Mutational analysis of an antibody Fv designed against a YolD-like protein

The target is a YolD-like family protein from Bacillaceae.

Target sequence: MQQDRGSIKWTSLMLPEHVDLLRNLWQEDKKTSKPILDPQEIEIINDQLIYAYKQQHSVALTVYKDHAVNDYIGTIIKLDKNTNHVSLQLNKYEEVTVNFKNIISISPK

The binder is an antibody Fv with a heavy chain (HC) and a light chain (LC), each numbered sequentially.

Starting design: VH: QVKLVQSGAEVKKPGASVKVSCKASGYRGKDLKIAWVRQAPGQGLEWIGEINALKGVANYAQKFQGRATMTADTSTSTVYMELSSLRSEDTAVYYCARLTRFNNIANVWGQGTTVTVSS VL: DIQMTQSPSSLSASVGDRVTITCQASQDIGTYLNWYQQKPGKAPKLLIYYARILKSGVPSRFSGSGSGTDYTFTISSLQPEDIATYYCQQNYSLPRTFGGGTKVEIK

Structure prediction before any mutation:
């Protein structure tokens, strides 16, 4: 099966939640506006980060920084509460570290 | 924190309409997403539909298509659900629930609005 | 529409017992399944989402598992305050649909 949240081609990514999220975030004229998440939305992000880290599951992380939205897909390798940073292993050679405050969405891959 | 406050109980006659409001107190933004769910006495939960206030798009379960209308007032962070051509089977508690913007998780619920349809 | 078949419709158990509720989807919904608790006269309360993720503040005796079409909700040690009706709900496609519910009582 080419379709689950983590292996879907763009045509198979017609699953409403993932396609709508990407399109909304990459709308050119509106992508400079950072969504302001309420505390209950932040709780959902935190739950998913902790769960995915403990399980070593791949996630899709959507990050808003510098008036731009970036998507990262990978496995969480560090949750640093003291610096409020999350580190993601994207592939064999690349990792990214992002500030927790800039994460606007997380979903299973 | 976001809280959902719904309008008060309604008593209606068959054939009438009812409009229930759901105000998202503490919500900041124009992209409020609300699902409506009802529960008839002694019965399970039934999804009616959901609305994205920013997109102005509502989706309804087929059973309610043509009878339910959802609208939003982004200036007051309030959504409305109107159900027309009421029948006794529409007697239920009507709940609104806030859906998270990107994952559609219903993590905040209103207190419910009792609608009684009787002749 | 995706049908959600939940069983049993009711159960009775003693304090401390392990309680298991199942939910079956009419098609593959991956992990897009939620579990709610509802006490009489109250709104539903989200316990678990994405089939397995425990919402913050929910006691660890609650858990969920499954993917595809078959899902299980477990209370590892039933407590008196767990008397409620539990619902599964698919969050994969519109329209969203609920299971029929499972009423849990204490013997």
């Amino acid at each position: 099966m080419q379709q689950d949240r983590g292996s879907i081609k763009w045509t198979s990514l017609m699953l409403p939640e993932h396609v709508d999220l990407l399109r909304n975030l990459w709308q050119e004229d509106k992508k400079t506006s950072k969504p302001i998440l309420d505390p209950q939305e932040i709780e959902i992000i935190n739950d998913q980060l902790i769960y995915a880290y403990k399980q070593q599951h791949s996630v899709a992380l959507t990050v808003y920084k510098d008036h731009a939205v970036n998507d990262y897909i990978g496995t969480i390798i560090k949750l640093d509460k003291n610096t409020n940073h999350v580190s993601l292993q994207l592939n064999k050679y690349e990792e990214v570290t992002v500030n927790f405050k800039n994460i606007i969405s997380i979903s299973p891959k | 924190q976001v809280k959902l406050v719904q309008s008060g109980a309604e008593v209606k006659k068959p054939g009438a309409s009812v409009k229930v409001s759901c105000k998202a107190s503490g919500y900041r933004g124009k992209d409020l997403k609300i699902a409506w769910v009802r529960q008839a006495p002694g019965q399970g939960l039934e999804w009616i539909g959901e609305i994205n206030a920013l997109k102005g798009v509502a989706n309804y379960a087929q059973k309610f298509q043509g009878r339910a209308t959802m609208t939003a007032d982004t200036s007051t962070s309030t959504v409305y659900m109107e159900l027309s051509s009421l029948r006794s089977e529409d007697t239920a508690v009507y709940y609104c629930a806030r859906l998270t913007r990107f994952n559609n998780i219903a993590n905040v619920w209103g207190q419910g609005t009792t609608v009684t349809v009787s002749s | 529409d995706i049908q959600m078949t939940q069983s049993p419709s009711s159960l009775s158990a003693s304090v401390g017992d392990r309680v298991t509720i199942t939910c079956q989807a009419s098609q593959d919904i991956g992990t897009y399944l939620n579990w709610y608790q509802q006490k009489p006269g109250k709104a539903p309360k989200l316990l678990i989402y994405y089939a397995r993720i425990l919402k913050s503040g929910v006691p660890s005796r609650f858990s969920g598992s499954g993917s595809g079409t078959d899902y299980t909700f477990t209370i590892s040690s039933l407590q008196p305050e767990d008397i409620a009706t539990y619902y599964c709900q698919q969050n994969y496609s519109l329209p969203r649909t609920f299971g029929g519910g499972t009423k849990v009582e204490i013997k």

The site comprises a loop (Pro35 to Asp38), an acidic helix (Pro39 to Tyr51) and a strand (Ile104 to Pro108). Binder residues always carry HC or LC, and unprefixed residues belong to the target. All structures and binding outcomes here are computed, not measured. The starting design is the first lead.

1. Mutating HC Asn103 to Thr, HC Asn104 to Arg and HC Val108 to Thr is predicted to weaken binding greatly. In the lead, HC Asn103 hydrogen-bonds to the Ile106 backbone, HC Val108 rests against Gln40, and HC Asn104 has no stable contact. The variant cannot be placed reliably, so the cause is unresolved.

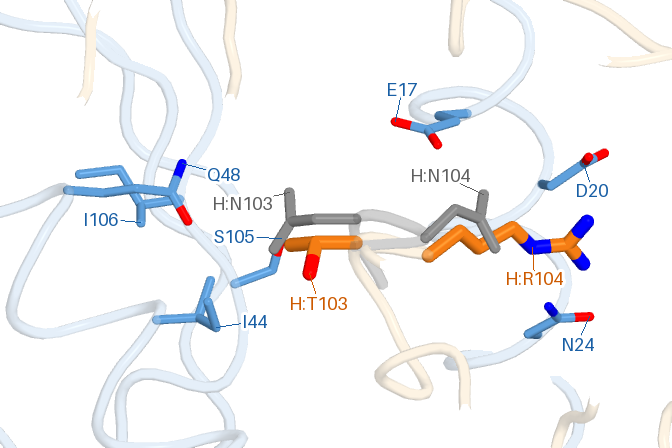
HC Asn103 to Thr and HC Asn104 to Arg near Ser105 and Ile106, with old side chains gray, new ones orange and target residues blue. The close-ups each come from a single predicted structure, whose polar contacts are dashed; some don't hold up in repeat predictions, and the text doesn't count them.

2. With HC Phe102 to Gly, LC Tyr32 to Lys and LC Arg52 to Gln, predicted affinity is higher. HC Gly102 gives up the ring's contacts with Pro35 and Ile104 and only grazes Ser105, while LC Lys32 loses a marginal contact with Arg5. LC Gln52 stays against Tyr51 and adds a hydrogen bond to it. The pose shifts, bringing HC Arg28 onto Ile36. Removing the ring may permit a better fit, although no mutation is isolated. All three are carried forward.

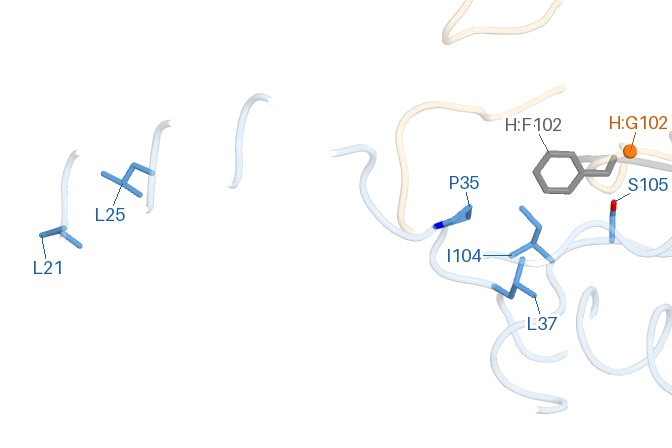
HC Phe102 to Gly, with Pro35, Ile104 and Ser105.

3. The variant with HC Arg101 to Ser and HC Gly102 to Phe underperforms the current lead in silico. The ring recovers its earlier contacts, but HC Ser101 replaces a salt bridge to Glu41 with hydrogen bonds and no longer reaches Pro35 or Leu37. HC Arg98 also leaves Glu41. Either the lost charge pair or the restored bulk could be responsible.

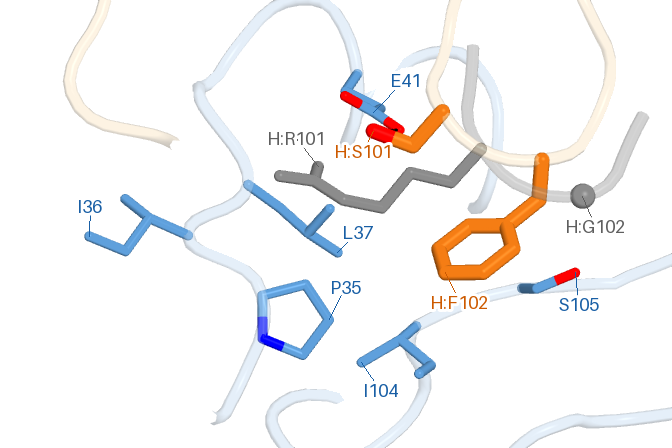
HC Arg101 to Ser and HC Gly102 to Phe, with Pro35, Leu37, Glu41 and Ile104.

4. HC Arg28 to Leu with LC Ser56 to His leaves predicted affinity essentially unchanged. HC Leu28 meets Ile36 as the arginine does, suggesting that this contact needs only an aliphatic chain. LC His56 keeps the backbone hydrogen bond to Asp47 and adds contact with Glu43, without evident benefit. Neither mutation is retained.

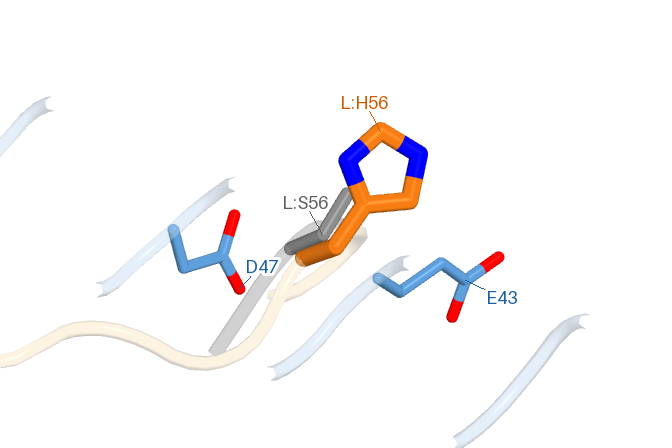
LC Ser56 to His, with Glu43 and Asp47.

5. Together, HC Val108 to Thr, LC Lys55 to Asn and LC Ser56 to Tyr are expected to hurt binding severely. The original residues respectively lie against Gln40, brush Asp47 and bond to Asp47 through the backbone. No dependable pose emerges for the variant. It shares HC Thr108 with variant 1, which casts suspicion on a polar group there, but it also removes a positive charge beside the acidic helix.

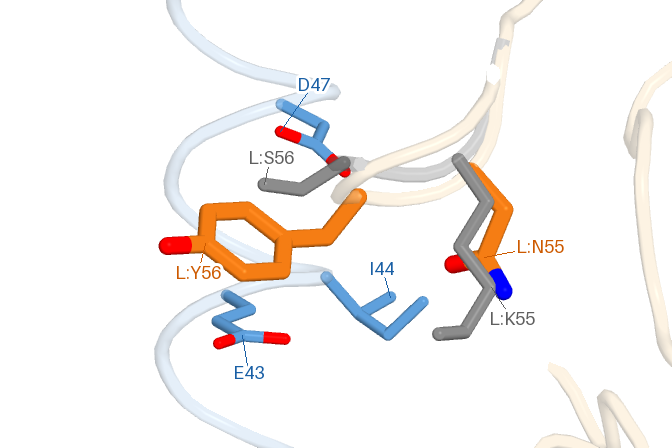
LC Ser56 to Tyr and LC Lys55 to Asn, laid onto the earlier pose, with Glu43, Ile44 and Asp47.

6. Combining LC Tyr49 to Lys with LC Leu54 to Glu ranks far worse. LC Lys49 still contacts Ile44 and Gln48, but exchanges hydrogen bonds to Asp47 and the Ile44 backbone for a salt bridge to Asp47. HC Asn103 gains a bond to Gln48. The contacts hardly explain the decline. Burying the lysine may be costly, or LC Glu54 may repel Asp47, which it skims as the leucine does.

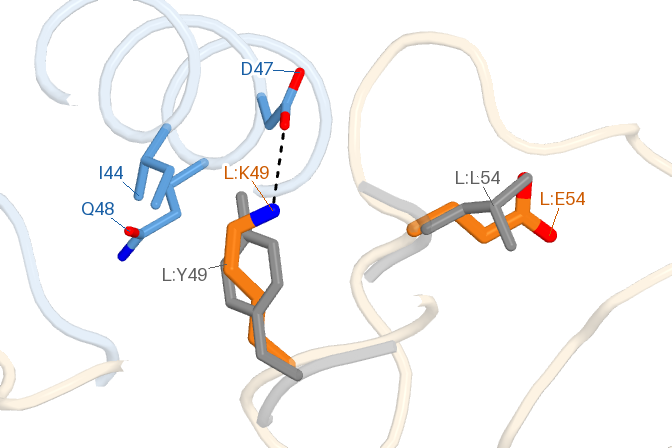
LC Tyr49 to Lys and LC Leu54 to Glu, with Ile44, Asp47 and Gln48.

7. A variant carrying HC Leu54 to Lys, HC Asn107 to Asp and LC Gln52 to Glu is predicted to bind more weakly. HC position 54 remains out of contact, and LC Glu52 preserves the interactions with Tyr51. HC Asp107, however, loses the hydrogen bond to the Gln40 backbone and most contact with Ile44, and LC Tyr49 releases Asp47. A likely reason is that a carboxylate cannot donate that backbone bond and sits poorly near Glu41.

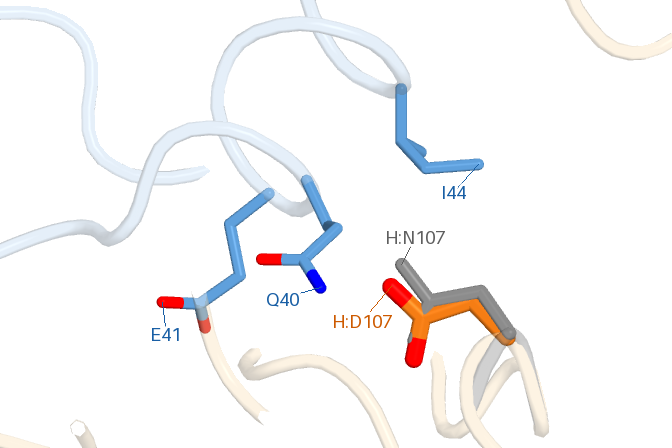
HC Asn107 to Asp, with Gln40, Glu41 and Ile44.

8. Predicted affinity is lower with HC Asn103 to Asp and HC Ile105 to Asp. HC Asp103 lies against Ser107 instead of bonding to the Ile106 backbone, and HC Asp105 loses a faint contact with Ile44. HC Thr100 now reaches Ile44, but the HC Asn107 bond to Gln40 and the LC Tyr50 contact with Gln48 disappear. The added negative charge probably suits this acidic surface badly.

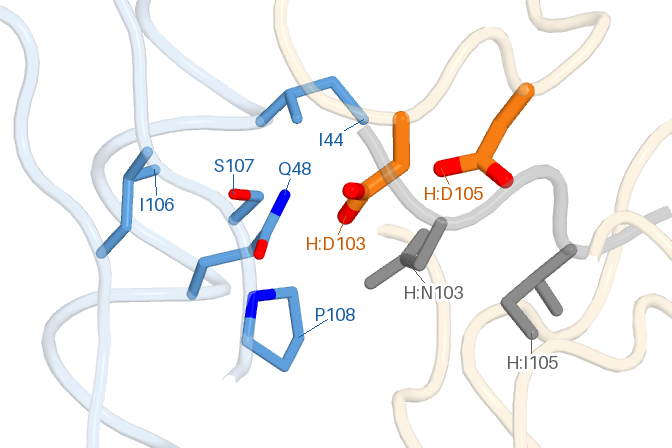
HC Asn103 to Asp and HC Ile105 to Asp, with Ile44, Ile106 and Ser107.

9. LC Tyr49 to Ile, alone, is predicted to tighten binding. This framework position loses its hydrogen bonds to Ile44 and Asp47 and now touches only Gln48, while LC Lys55 moves against Ile44. A smaller, uncharged side chain may let its neighbours settle onto the helix, and the tyrosine's bonds may scarcely repay the cost of displacing water. The mutation joins the current lead.

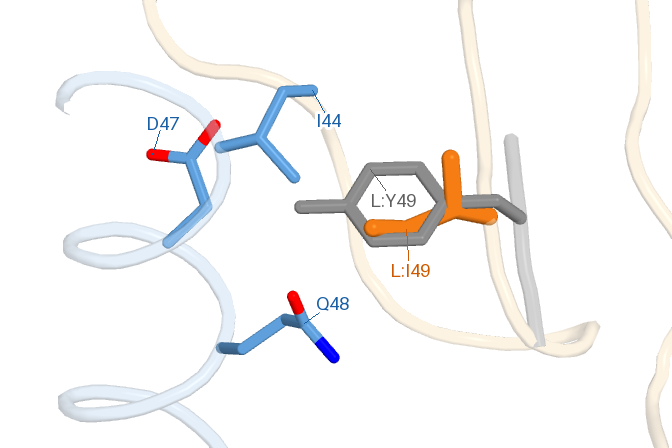
LC Tyr49 to Ile, with Ile44, Asp47 and Gln48.

10. LC Thr31 to Ile with LC Tyr50 to Phe outperforms the current lead in silico. LC Ile31 reaches Pro108, where the threonine has no stable contact. LC Phe50 keeps the tyrosine's contact with Pro108 and adds Gln48, although HC Arg101 leaves Leu37. The pair plausibly forms a hydrophobic cover over the proline ring, and both are carried forward.

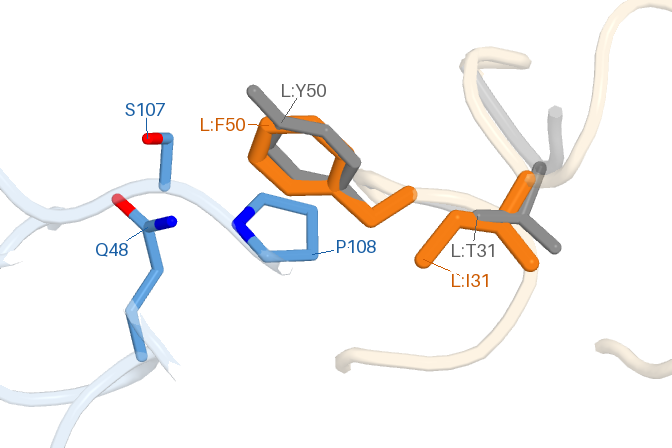
LC Tyr50 to Phe and LC Thr31 to Ile, with Gln48, Ser107 and Pro108.

11. Introducing HC Arg101 to Ser and LC Ile49 to Tyr is expected to hurt binding. HC Ser101 hydrogen-bonds to Glu41 but forfeits the salt bridge and the contacts with Pro35 and Ile104. LC Tyr49 regains its bonds to the helix, while LC Lys55 loses Ile44 and a salt bridge to Glu43. As in variant 3, the serine accompanies a reversion, so its own cost is uncertain.

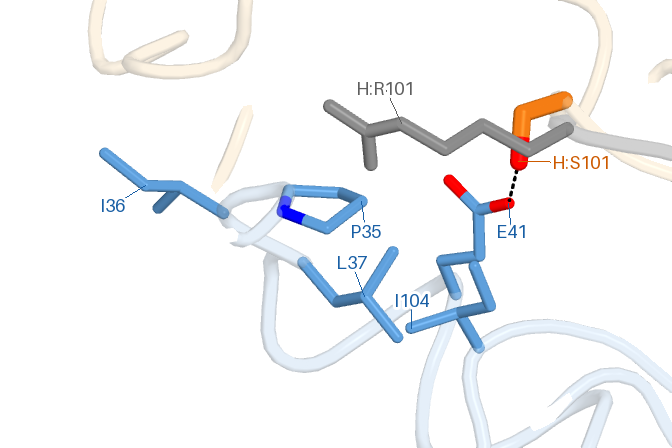
HC Arg101 to Ser, with Pro35, Glu41 and Ile104.

12. With HC Tyr27 to Trp, HC Asn103 to Gln and LC Ile31 to Val, predicted affinity is much lower. HC Trp27 stays peripheral, grazing Glu41 as well as Asp38. HC Gln103 keeps the Ile106 bond and adds one to Gln48, and HC Arg101 regains Leu37. The shorter LC Val31 no longer reaches Pro108, which may contribute, but the contacts do not account for so large a fall.

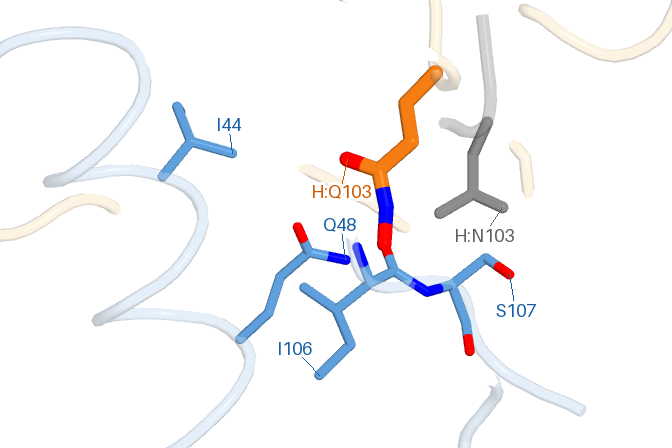
HC Asn103 to Gln, with Gln48 and Ile106.

13. The pairing of HC Asn107 to Thr and LC Phe50 to Gly is predicted to bind far more weakly. HC Thr107 retains contact with Ile44 but not the bond to the Gln40 backbone. LC Gly50 abandons Gln48 and Pro108, and LC Ile49 also loses Gln48. Polar and hydrophobic anchors vanish together, so their contributions cannot be separated.

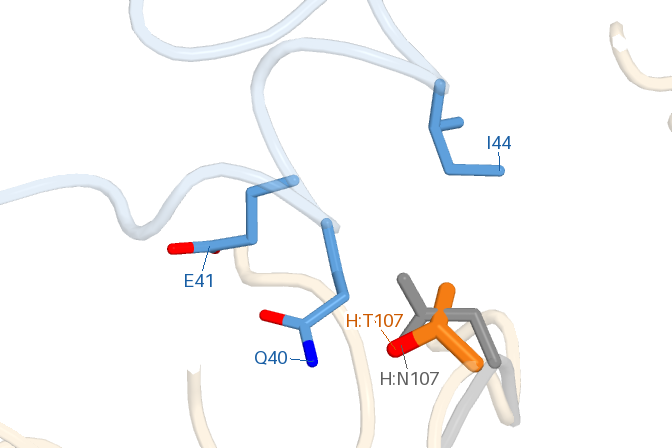
HC Asn107 to Thr, with Gln40, Glu41 and Ile44.

14. The single mutation LC Phe50 to Trp ranks worse. The indole adds Ile106 and Ser107 to the contacts with Gln48 and Pro108, and LC Ser56 gains a hydrogen bond to Asp47. However, LC Ile49 leaves Gln48 and HC Gln1 leaves Pro39. The larger ring appears to disturb the surrounding fit.

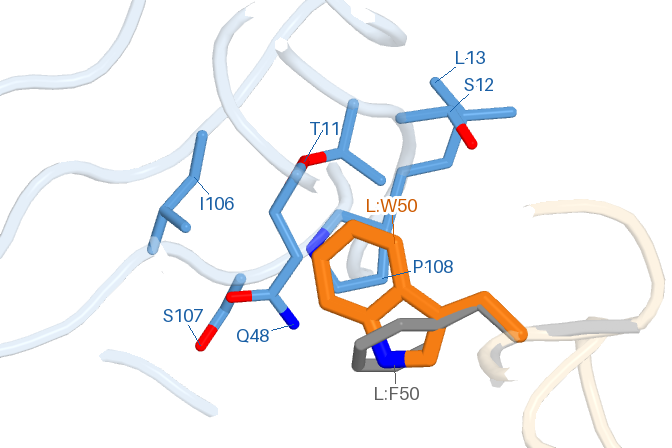
LC Phe50 to Trp, with the old binder laid onto the new pose, beside Gln48, Ile106, Ser107 and Pro108.

15. HC Tyr27 to Phe, HC Lys30 to Glu and HC Arg98 to Lys together rank about level with the current lead. HC Phe27 drops a marginal contact with Asp38, and HC position 30 stays clear of the target. HC Lys98 keeps the Asp38 salt bridge and adds one to Glu41, suggesting that either cation serves. HC Asn103 gains a bond to Ser107, while LC Lys55 loses its salt bridge to Glu43. The mutations are not retained.

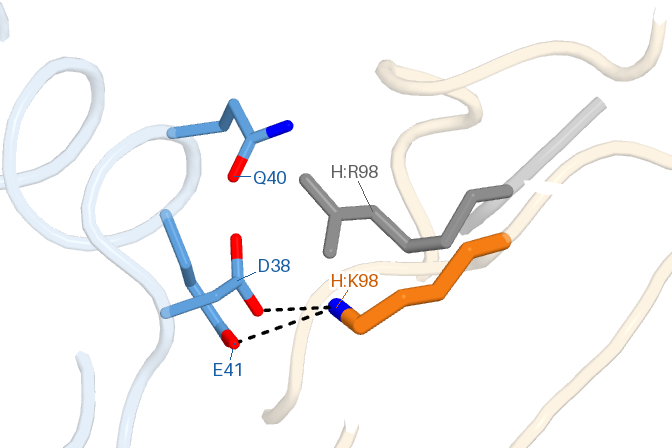
HC Arg98 to Lys, with Asp38, Gln40 and Glu41.

The best design is variant 10, which carries HC Gly102 and LC Ile31, Lys32, Ile49, Phe50 and Gln52. It is predicted to bind far more tightly than the starting design, with a confidently modelled interface.

Final design: VH: QVKLVQSGAEVKKPGASVKVSCKASGYRGKDLKIAWVRQAPGQGLEWIGEINALKGVANYAQKFQGRATMTADTSTSTVYMELSSLRSEDTAVYYCARLTRGNNIANVWGQGTTVTVSS VL: DIQMTQSPSSLSASVGDRVTITCQASQDIGIKLNWYQQKPGKAPKLLIIFAQILKSGVPSRFSGSGSGTDYTFTISSLQPEDIATYYCQQNYSLPRTFGGGTKVEIK

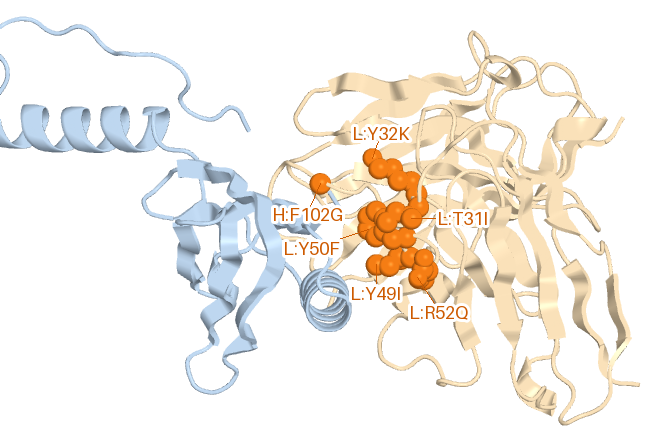
The final complex, with the target pale blue, the binder pale orange and side chains that differ from the start as orange spheres.

The predictions favor positive charges facing the target's acids: HC Arg98 (or lysine) at Asp38, HC Arg101 at Glu41 and LC Lys55 at Glu43. They favor short neutral amides, with HC Asn103 and HC Asn107 bonding to the backbones of Ile106 and Gln40, and LC Gln52 to Tyr51. Moderately sized hydrophobic residues suit the remainder: HC Val108 at Gln40, and LC Ile31, Ile49 and Phe50 across Gln48 and Pro108. HC Gly102 accompanies the preferred pose.

The predictions disfavor new carboxylates near the acidic helix, tyrosine at LC position 49 and tryptophan at LC position 50. Only the last two are tested singly, and both show that a side chain making more contacts can still lower predicted affinity.